Changing a nanobody against a Romboutsia transcriptional regulator

The target is an XRE-family helix-turn-helix domain of a DNA-binding transcriptional regulator from Romboutsia.

Target sequence: MTKELRKLRTDFDYTQSDLAELLGLKQTSSYSRKENGKVAFSIEEVKKLKQIFKLSTEDVVKIFLN

Starting nanobody binder, numbered sequentially along the chain: QVQLVESVGGLVQPGDSLRLSCAASGPNAVLFAMAWFRQVPGKEREFVSHIINRRDTKYADSVEGRFTISRDSAKRTVYLQMNTLAPEDTAAYYCAATRIPGEITPSESSFDSWGQGTLVTVSS

Predicted starting complex, target first:
Amino acid sequence: MTKELRKLRTDFDYTQSDLAELLGLKQTSSYSRKENGKVAFSIEEVKKLKQIFKLSTEDVVKIFLN
Amino acid sequence: QVQLVESVGGLVQPGDSLRLSCAASGPNAVLFAMAWFRQVPGKEREFVSHIINRRDTKYADSVEGRFTISRDSAKRTVYLQMNTLAPEDTAAYYCAATRIPGEITPSESSFDSWGQGTLVTVSS
Repeated sequence: MTKELRKLRTDFDYTQSDLAELLGLKQTSSYSRKENGKVAFSIEEVKKLKQIFKLSTEDVVKIFLN
Repeated sequence: QVQLVESVGGLVQPGDSLRLSCAASGPNAVLFAMAWFRQVPGKEREFVSHIINRRDTKYADSVEGRFTISRDSAKRTVYLQMNTLAPEDTAAYYCAATRIPGEITPSESSFDSWGQGTLVTVSS
């Protein structure tokens, strides 16, 4: 999960701060802790990430449900 | 609140090109999607193009192949390159955007922020 999300974020030219804003997180390390696997993403956050990164349903299963 | 400001449009001749830009300013200027719409006086605004991130683009049939939408790397500015302009392209062009990730359709309802519009006139 962590490597896949970091690659996706950098491929789409987003910073962690950008993703925190897009997910509605207050800021700073809230996104970083989730990307590093220390805190889980909510279902709503996964839905937003699916749209942000243009992920298929299969990709979501592989990245978040594995 | 995000404020959107379009570049100055212009008067051009048929076959000419023109590039519009629209810059977002204000707090929380990270935008999920941006779009261009246009309005001929007396008609409803119609979809021209949208872009999600820097990669996922869609065009109205009437402009596909002639217009290109793009964004800068900071995703604060959207551009519309308009080539092979014709009199039917004369309109007020509006920039639109949304901060909220979700499904984007060629509809005004997908966008929650709007510019004031800029006039492009193609002589007949």

Every structure and binding effect here comes from prediction, not laboratory measurement.

Mutant 1. The starting binder has no reliable pose, so its contacts are unknown. Does changing its Val30 to Ile, in CDR1, weaken or strengthen the predicted association? Result: It weakens it. The mutant has no reliable pose either, so contacts offer no explanation.

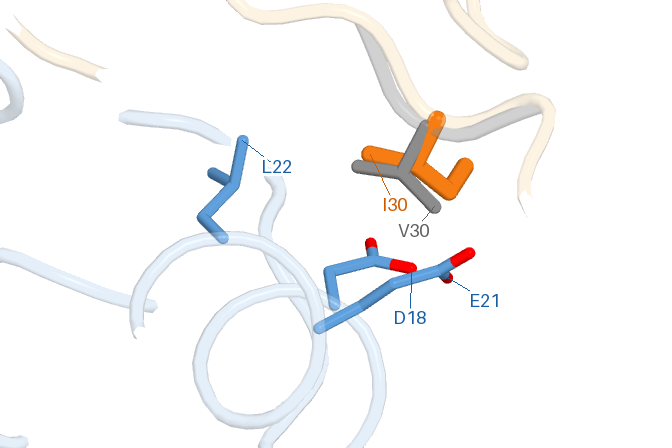
Binder Val30 to Ile near target Asp18, Glu21 and Leu22, with the old side chain gray, the new one orange and target residues blue. Only one of the repeated predictions is pictured each time, with dashes for its possible hydrogen bonds; only those that persist from model to model count as bonds in the text.

Mutant 2. Should we expect Asn28 to Lys in CDR1, with Asn53 to Gly in CDR2, to boost binding? Neither has known contacts. Result: Yes, a boost is predicted, and this becomes the parent sequence. A pose emerges, with Lys28 grazing target Glu21 and Gly53 grazing target Tyr14. Charge attraction or extra room may help, but neither change is tested alone.

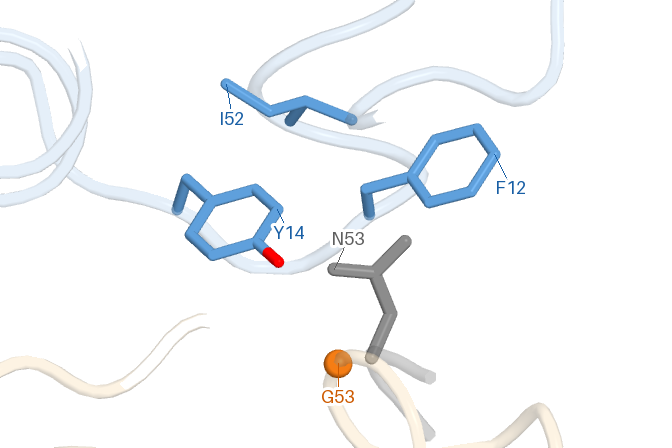
Asn53 to Gly, with target Phe12, Tyr14 and Ile52.

Mutant 3. Arg55 in CDR2 hydrogen-bonds to the backbone of target Asp11. Does Arg55 to Asp raise predicted binding? Result: It lowers it, and the pose becomes uncertain. This parent sequence may depend on that bond, which an Asp side chain cannot donate.

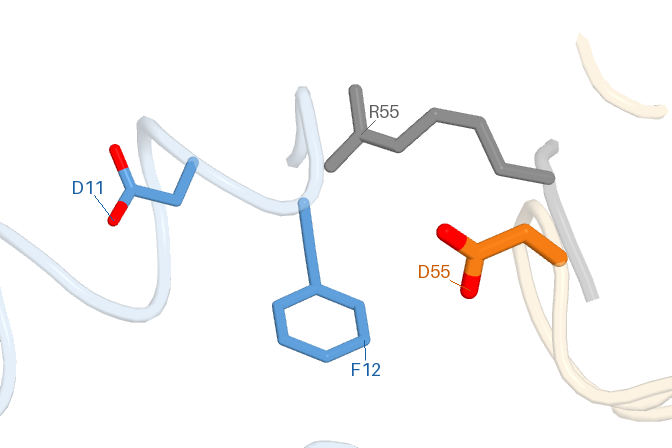
Arg55 to Asp, with target Asp11 and Phe12.

Mutant 4. Gly53 brushes target Tyr14, and Gly102 in CDR3 brushes target Gln51. Is the effect of Gly53 to Leu plus Gly102 to Asn on predicted affinity positive, negative or null? Result: Strongly negative, with no dependable pose. Either new side chain might crowd the interface or restrict its loop.

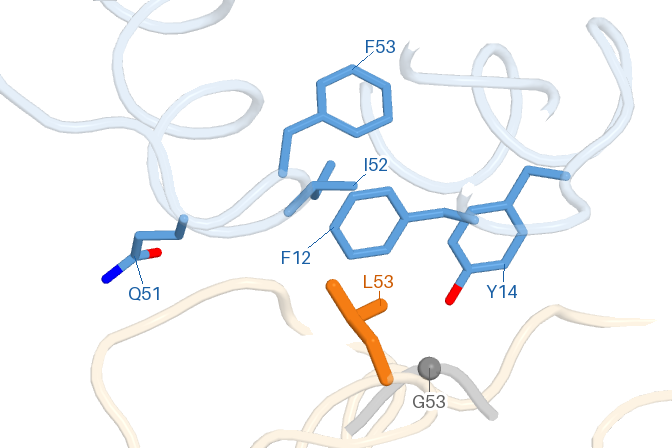
Gly53 to Leu, with target Phe12, Tyr14 and Ile52.

Mutant 5. Phe32 in CDR1 rests against target Gln51 and Ile52, while Gly53 skims target Tyr14. Do Phe32 to Asp and Gly53 to Asn weaken or strengthen the modelled association? Result: They weaken it greatly, leaving the pose unresolved. A charge probably suits Ile52 less than a ring does, though restoring Asn53 may also hurt.

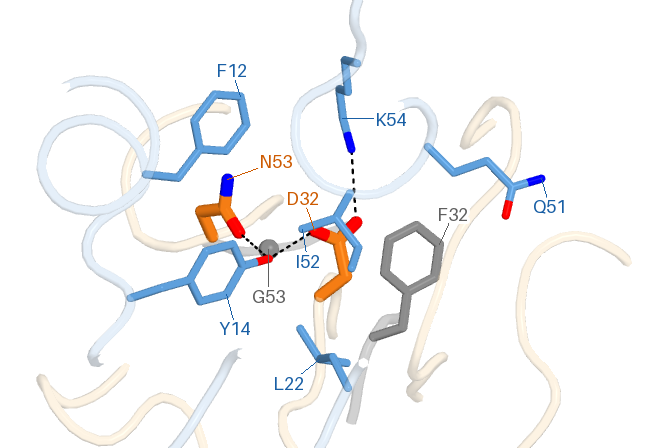
Phe32 to Asp and Gly53 to Asn, with target Tyr14, Gln51 and Ile52.

Mutant 6. In CDR1, Ala29 and Leu31 lightly touch target Glu21 and Leu22, respectively, while Pro101 in CDR3 lies against target Lys48 and Ile52. Should we expect a boost from Ala29 to Val, Leu31 to Gly and Pro101 to Gln? Result: No, a steep decline is predicted, without a credible pose. Losing the proline's nonpolar ring is one possible cause.

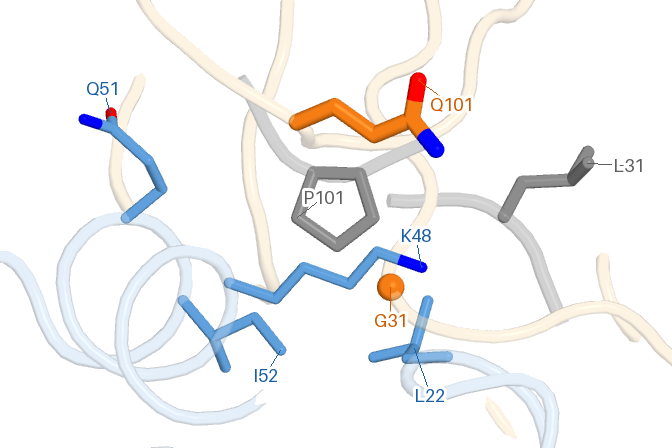
Pro101 to Gln and Leu31 to Gly, overlaid on the earlier pose, with target Leu22, Lys48 and Ile52.

Mutant 7. Does Pro101 to Ser alone, at that same contact with target Lys48 and Ile52, raise predicted binding? Result: It lowers it, and the binder cannot be placed reliably. Proline likely supplies both nonpolar surface and loop stiffness that serine lacks.

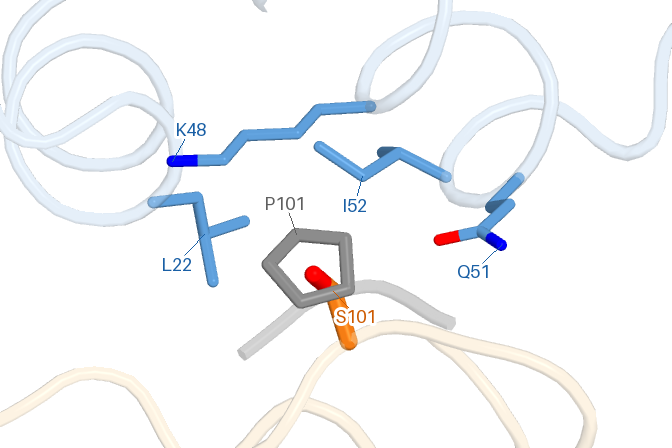
Pro101 to Ser, with target Leu22, Lys48 and Ile52.

Mutant 8. Val30 sits against target Asp18, Glu21 and Leu22, and its backbone hydrogen-bonds to Glu21. Leu31 and CDR3's Arg99 just reach target Leu22. What is the computed effect on affinity of Val30 to Ile, Leu31 to Gln and Arg99 to Lys? Result: Positive, and all three enter the parent sequence. Ile30 loses the hydrogen bond but extends its packing to target Tyr14. Gln31 still grazes Leu22, and Lys99 settles against Glu21. Broader packing may help, although Ile30 alone hurt the unposed starting binder and credit cannot yet be divided.

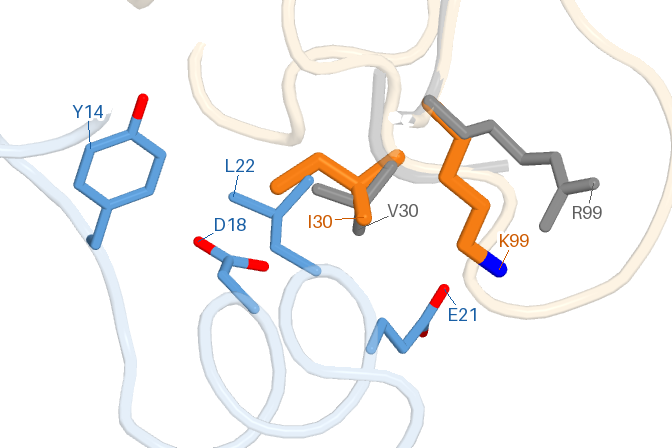
Val30 to Ile and Arg99 to Lys, with target Tyr14, Asp18, Glu21 and Leu22.

Mutant 9. Arg54 in CDR2 forms a salt bridge with target Asp13, and Lys99 leans on target Glu21. Do Arg54 to Leu and Lys99 to Tyr weaken or strengthen the predicted association? Result: They weaken it, and no clear pose remains. Both remove positive charge beside an acidic residue, a plausible cause.

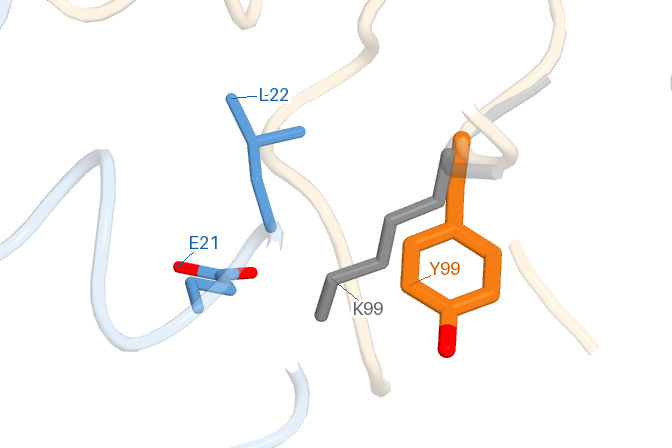
Lys99 to Tyr, with target Glu21 and Leu22.

Mutant 10. Ile30 covers target Tyr14, Asp18, Glu21 and Leu22, while Gly53 and Gly102 skim target Tyr14 and Gln51, respectively. Should we expect Ile30 to Asn, Gly53 to Asp and Gly102 to Lys to boost binding? Result: No, expect a sharp decline. The pose is indeterminate, perhaps through lost hydrophobic packing, crowding at the former glycines, or both.

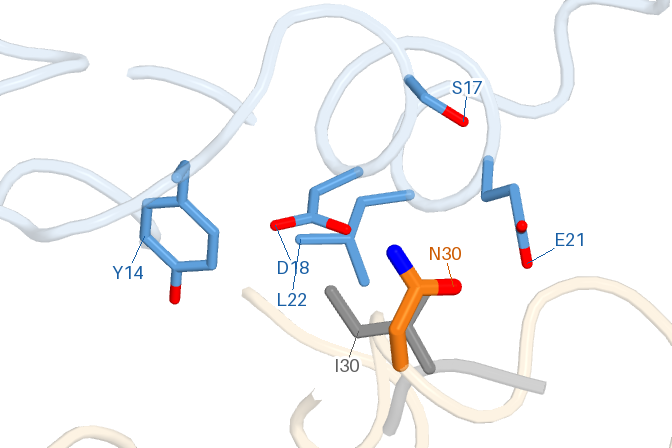
Ile30 to Asn, overlaid on the earlier pose, with target Tyr14, Asp18, Glu21 and Leu22.

Mutant 11. Arg55 now makes only glancing contact with target Asp11 and Asp13. Does Arg55 to Asp raise predicted binding in this parent sequence? Result: It does, and the change is kept. Asp55 has no persistent target contact, but other binder residues rearrange. Arg54 trades its Asp13 salt bridge for a hydrogen bond to the target's Asp11 backbone, framework Lys75 pairs with Asp13, and Pro101 gains target Leu22. Unlike in mutant 3, Arg55 had no hydrogen bond to lose, which may explain the reversal.

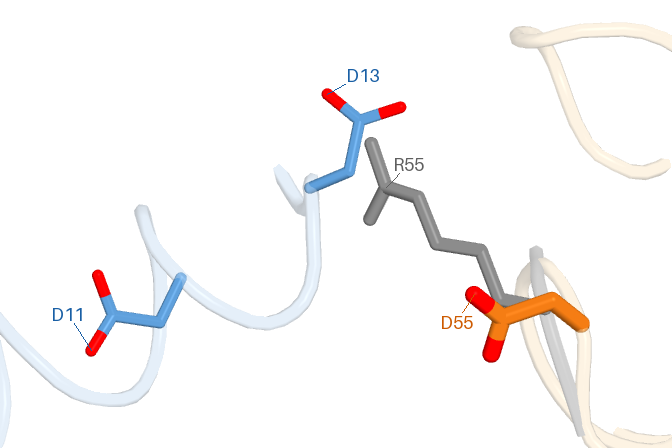
Arg55 to Asp, with target Asp11 and Asp13.

Mutant 12. Lys28 lies along target Glu21, Ile30 fills its patch around target Tyr14 and Leu22, and Pro101 meets target Leu22, Lys48 and Ile52. Is the modelled effect of Lys28 to Arg, Ile30 to Arg and Pro101 to Val positive, negative or null? Result: Strongly negative, with no trustworthy pose. Arg30 may be too long and polar despite the nearby acids, and proline is lost again, so the cause is ambiguous.

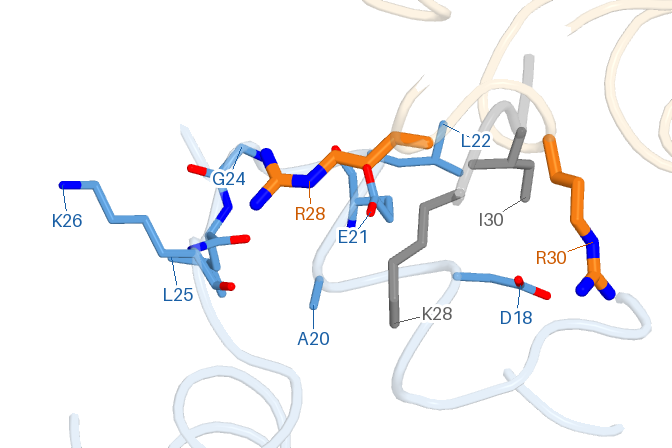
Ile30 to Arg and Lys28 to Arg, overlaid on the earlier pose, with target Asp18, Glu21 and Leu22.

Mutant 13. Ile30 contacts target Tyr14, Asp18, Glu21 and Leu22. Does Ile30 to Val alone weaken or strengthen the predicted association? Result: It weakens it greatly. Val30 keeps the other contacts but misses Tyr14, suggesting that isoleucine's extra carbon matters once this pose is established.

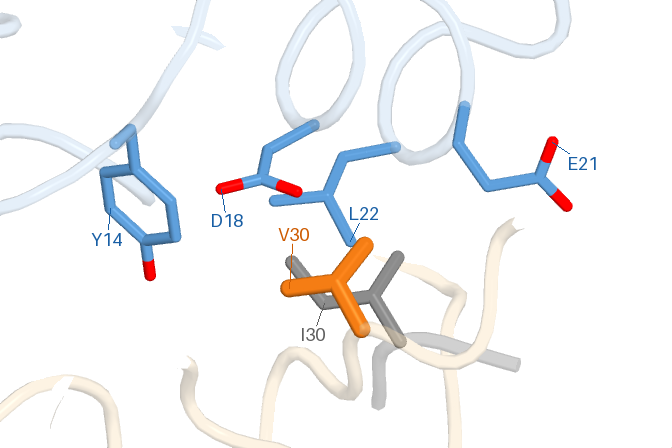
Ile30 to Val, with target Tyr14, Asp18, Glu21 and Leu22.

Mutant 14. Phe32 presses on target Gln51 and Ile52, and Arg54 bonds to the backbone of target Asp11. Should we expect Phe32 to Tyr with Arg54 to Lys to boost binding? Result: No, a large drop is predicted, and the pose is in doubt. Both changes are conservative, yet the added hydroxyl may not fit, or lysine may miss arginine's bonding geometry.

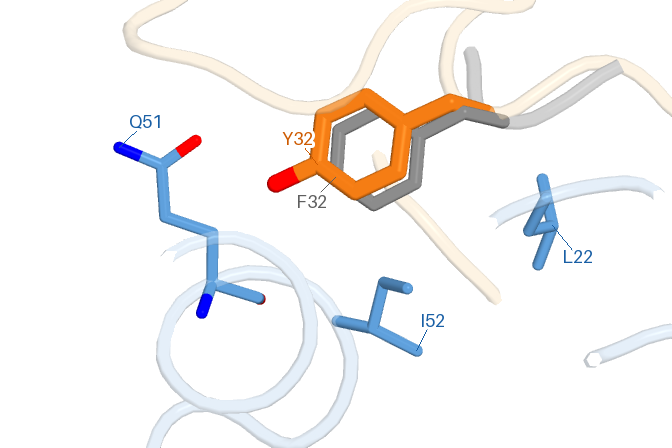
Phe32 to Tyr, with target Leu22, Gln51 and Ile52.

Mutant 15. Ile100 in CDR3 makes no lasting contact with the target. Does Ile100 to Thr raise predicted binding? Result: It does, giving a new parent sequence. Thr100 also stays off the target, so contacts do not explain the gain.

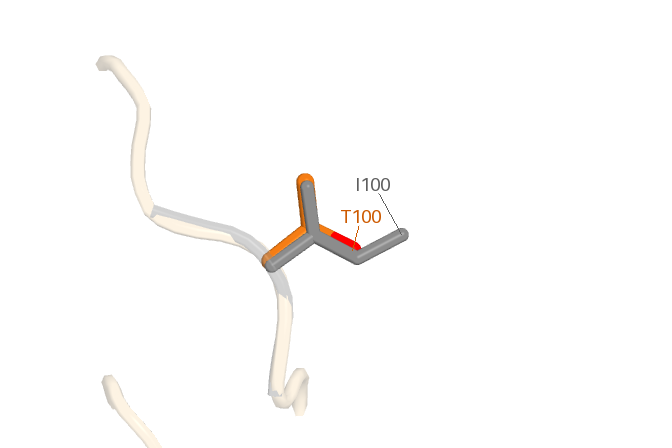
Ile100 to Thr, with no target residue near enough to draw.

Mutant 16. With Thr100 in place, Ile30 still spans target Tyr14, Asp18, Glu21 and Leu22. Is the effect of Ile30 to Val on computed affinity positive, negative or null? Result: Negative, though less severely than before. Val30 again misses Tyr14, the likely cost. Meanwhile, Arg54 takes over the salt bridge to target Asp13 from Lys75, which bonds to the backbone of target Phe12.

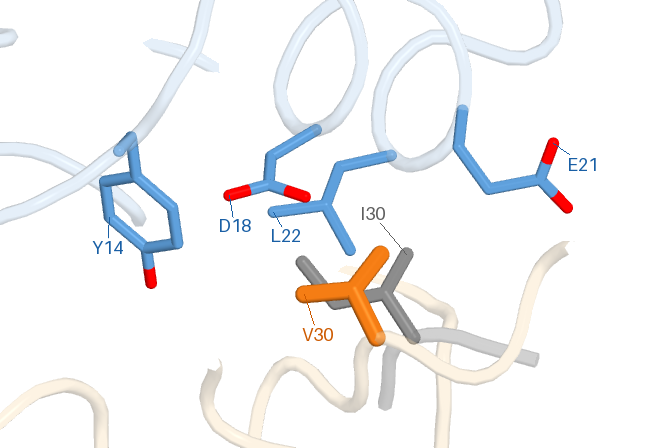
Ile30 to Val in the Thr100 binder, with target Tyr14, Asp18, Glu21 and Leu22.

Mutant 17. Gly53 and Gly102 remain in light contact with target Tyr14 and Gln51, respectively. Do Gly53 to Leu and Gly102 to Arg weaken or strengthen the predicted association? Result: They weaken it greatly, and no convincing pose is found. Space may be tight, though neither glycine is ever replaced alone.

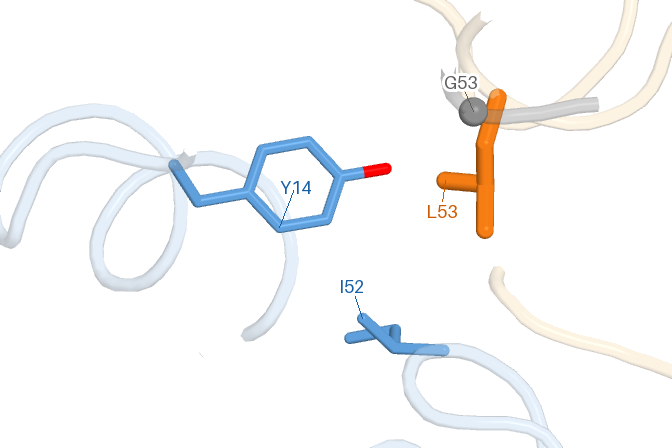
Gly53 to Leu, with target Tyr14 and Ile52.

The best design is mutant 15, which carries Lys28, Ile30, Gln31, Gly53, Asp55, Lys99 and Thr100. It is predicted to bind far better than the start, with moderate confidence in its interface.

Final sequence: QVQLVESVGGLVQPGDSLRLSCAASGPKAIQFAMAWFRQVPGKEREFVSHIIGRDDTKYADSVEGRFTISRDSAKRTVYLQMNTLAPEDTAAYYCAATKTPGEITPSESSFDSWGQGTLVTVSS

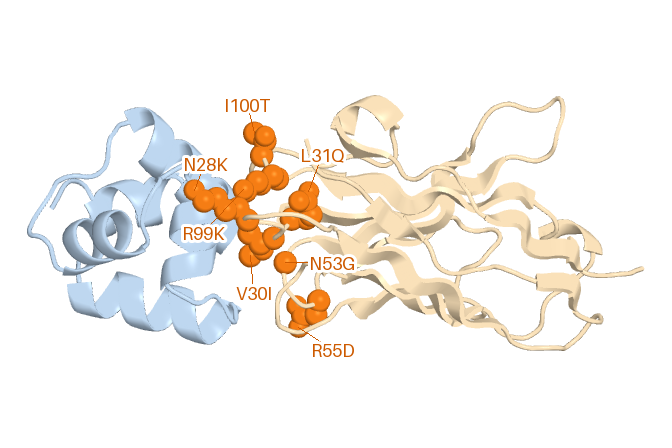
The final complex, with the target pale blue, the binder pale orange and side chains that differ from the start as orange spheres.

What does this target want from a binder? The predictions favor nonpolar packing on its helices: Ile30 against target Tyr14, Asp18, Glu21 and Leu22, Phe32 against target Gln51 and Ile52, and Pro101 against target Leu22, Lys48 and Ile52. Single changes support Ile over Val at 30 in this pose, and Pro over Ser at 101.

Around that core, they favor complementary charges and hydrogen bonds. Binder Lys28 and Lys99 lie against target Glu21, and binder Arg54 bonds to the backbone of target Asp11. Two binder residues that are never varied add salt bridges: Asp56 with target Lys54, and Lys75 with target Asp13. Lys75 also bonds to that residue's backbone and rests on target Tyr14. Thr100 helps without steady contact, as does Asp55, though only in the later parent sequence.

The predictions argue against smaller or polar residues at binder position 30 and against losing Pro101. More tentatively, since these changes come only in combination, they disfavor replacing Phe32 or Arg54 and adding side chains at Gly53 or Gly102.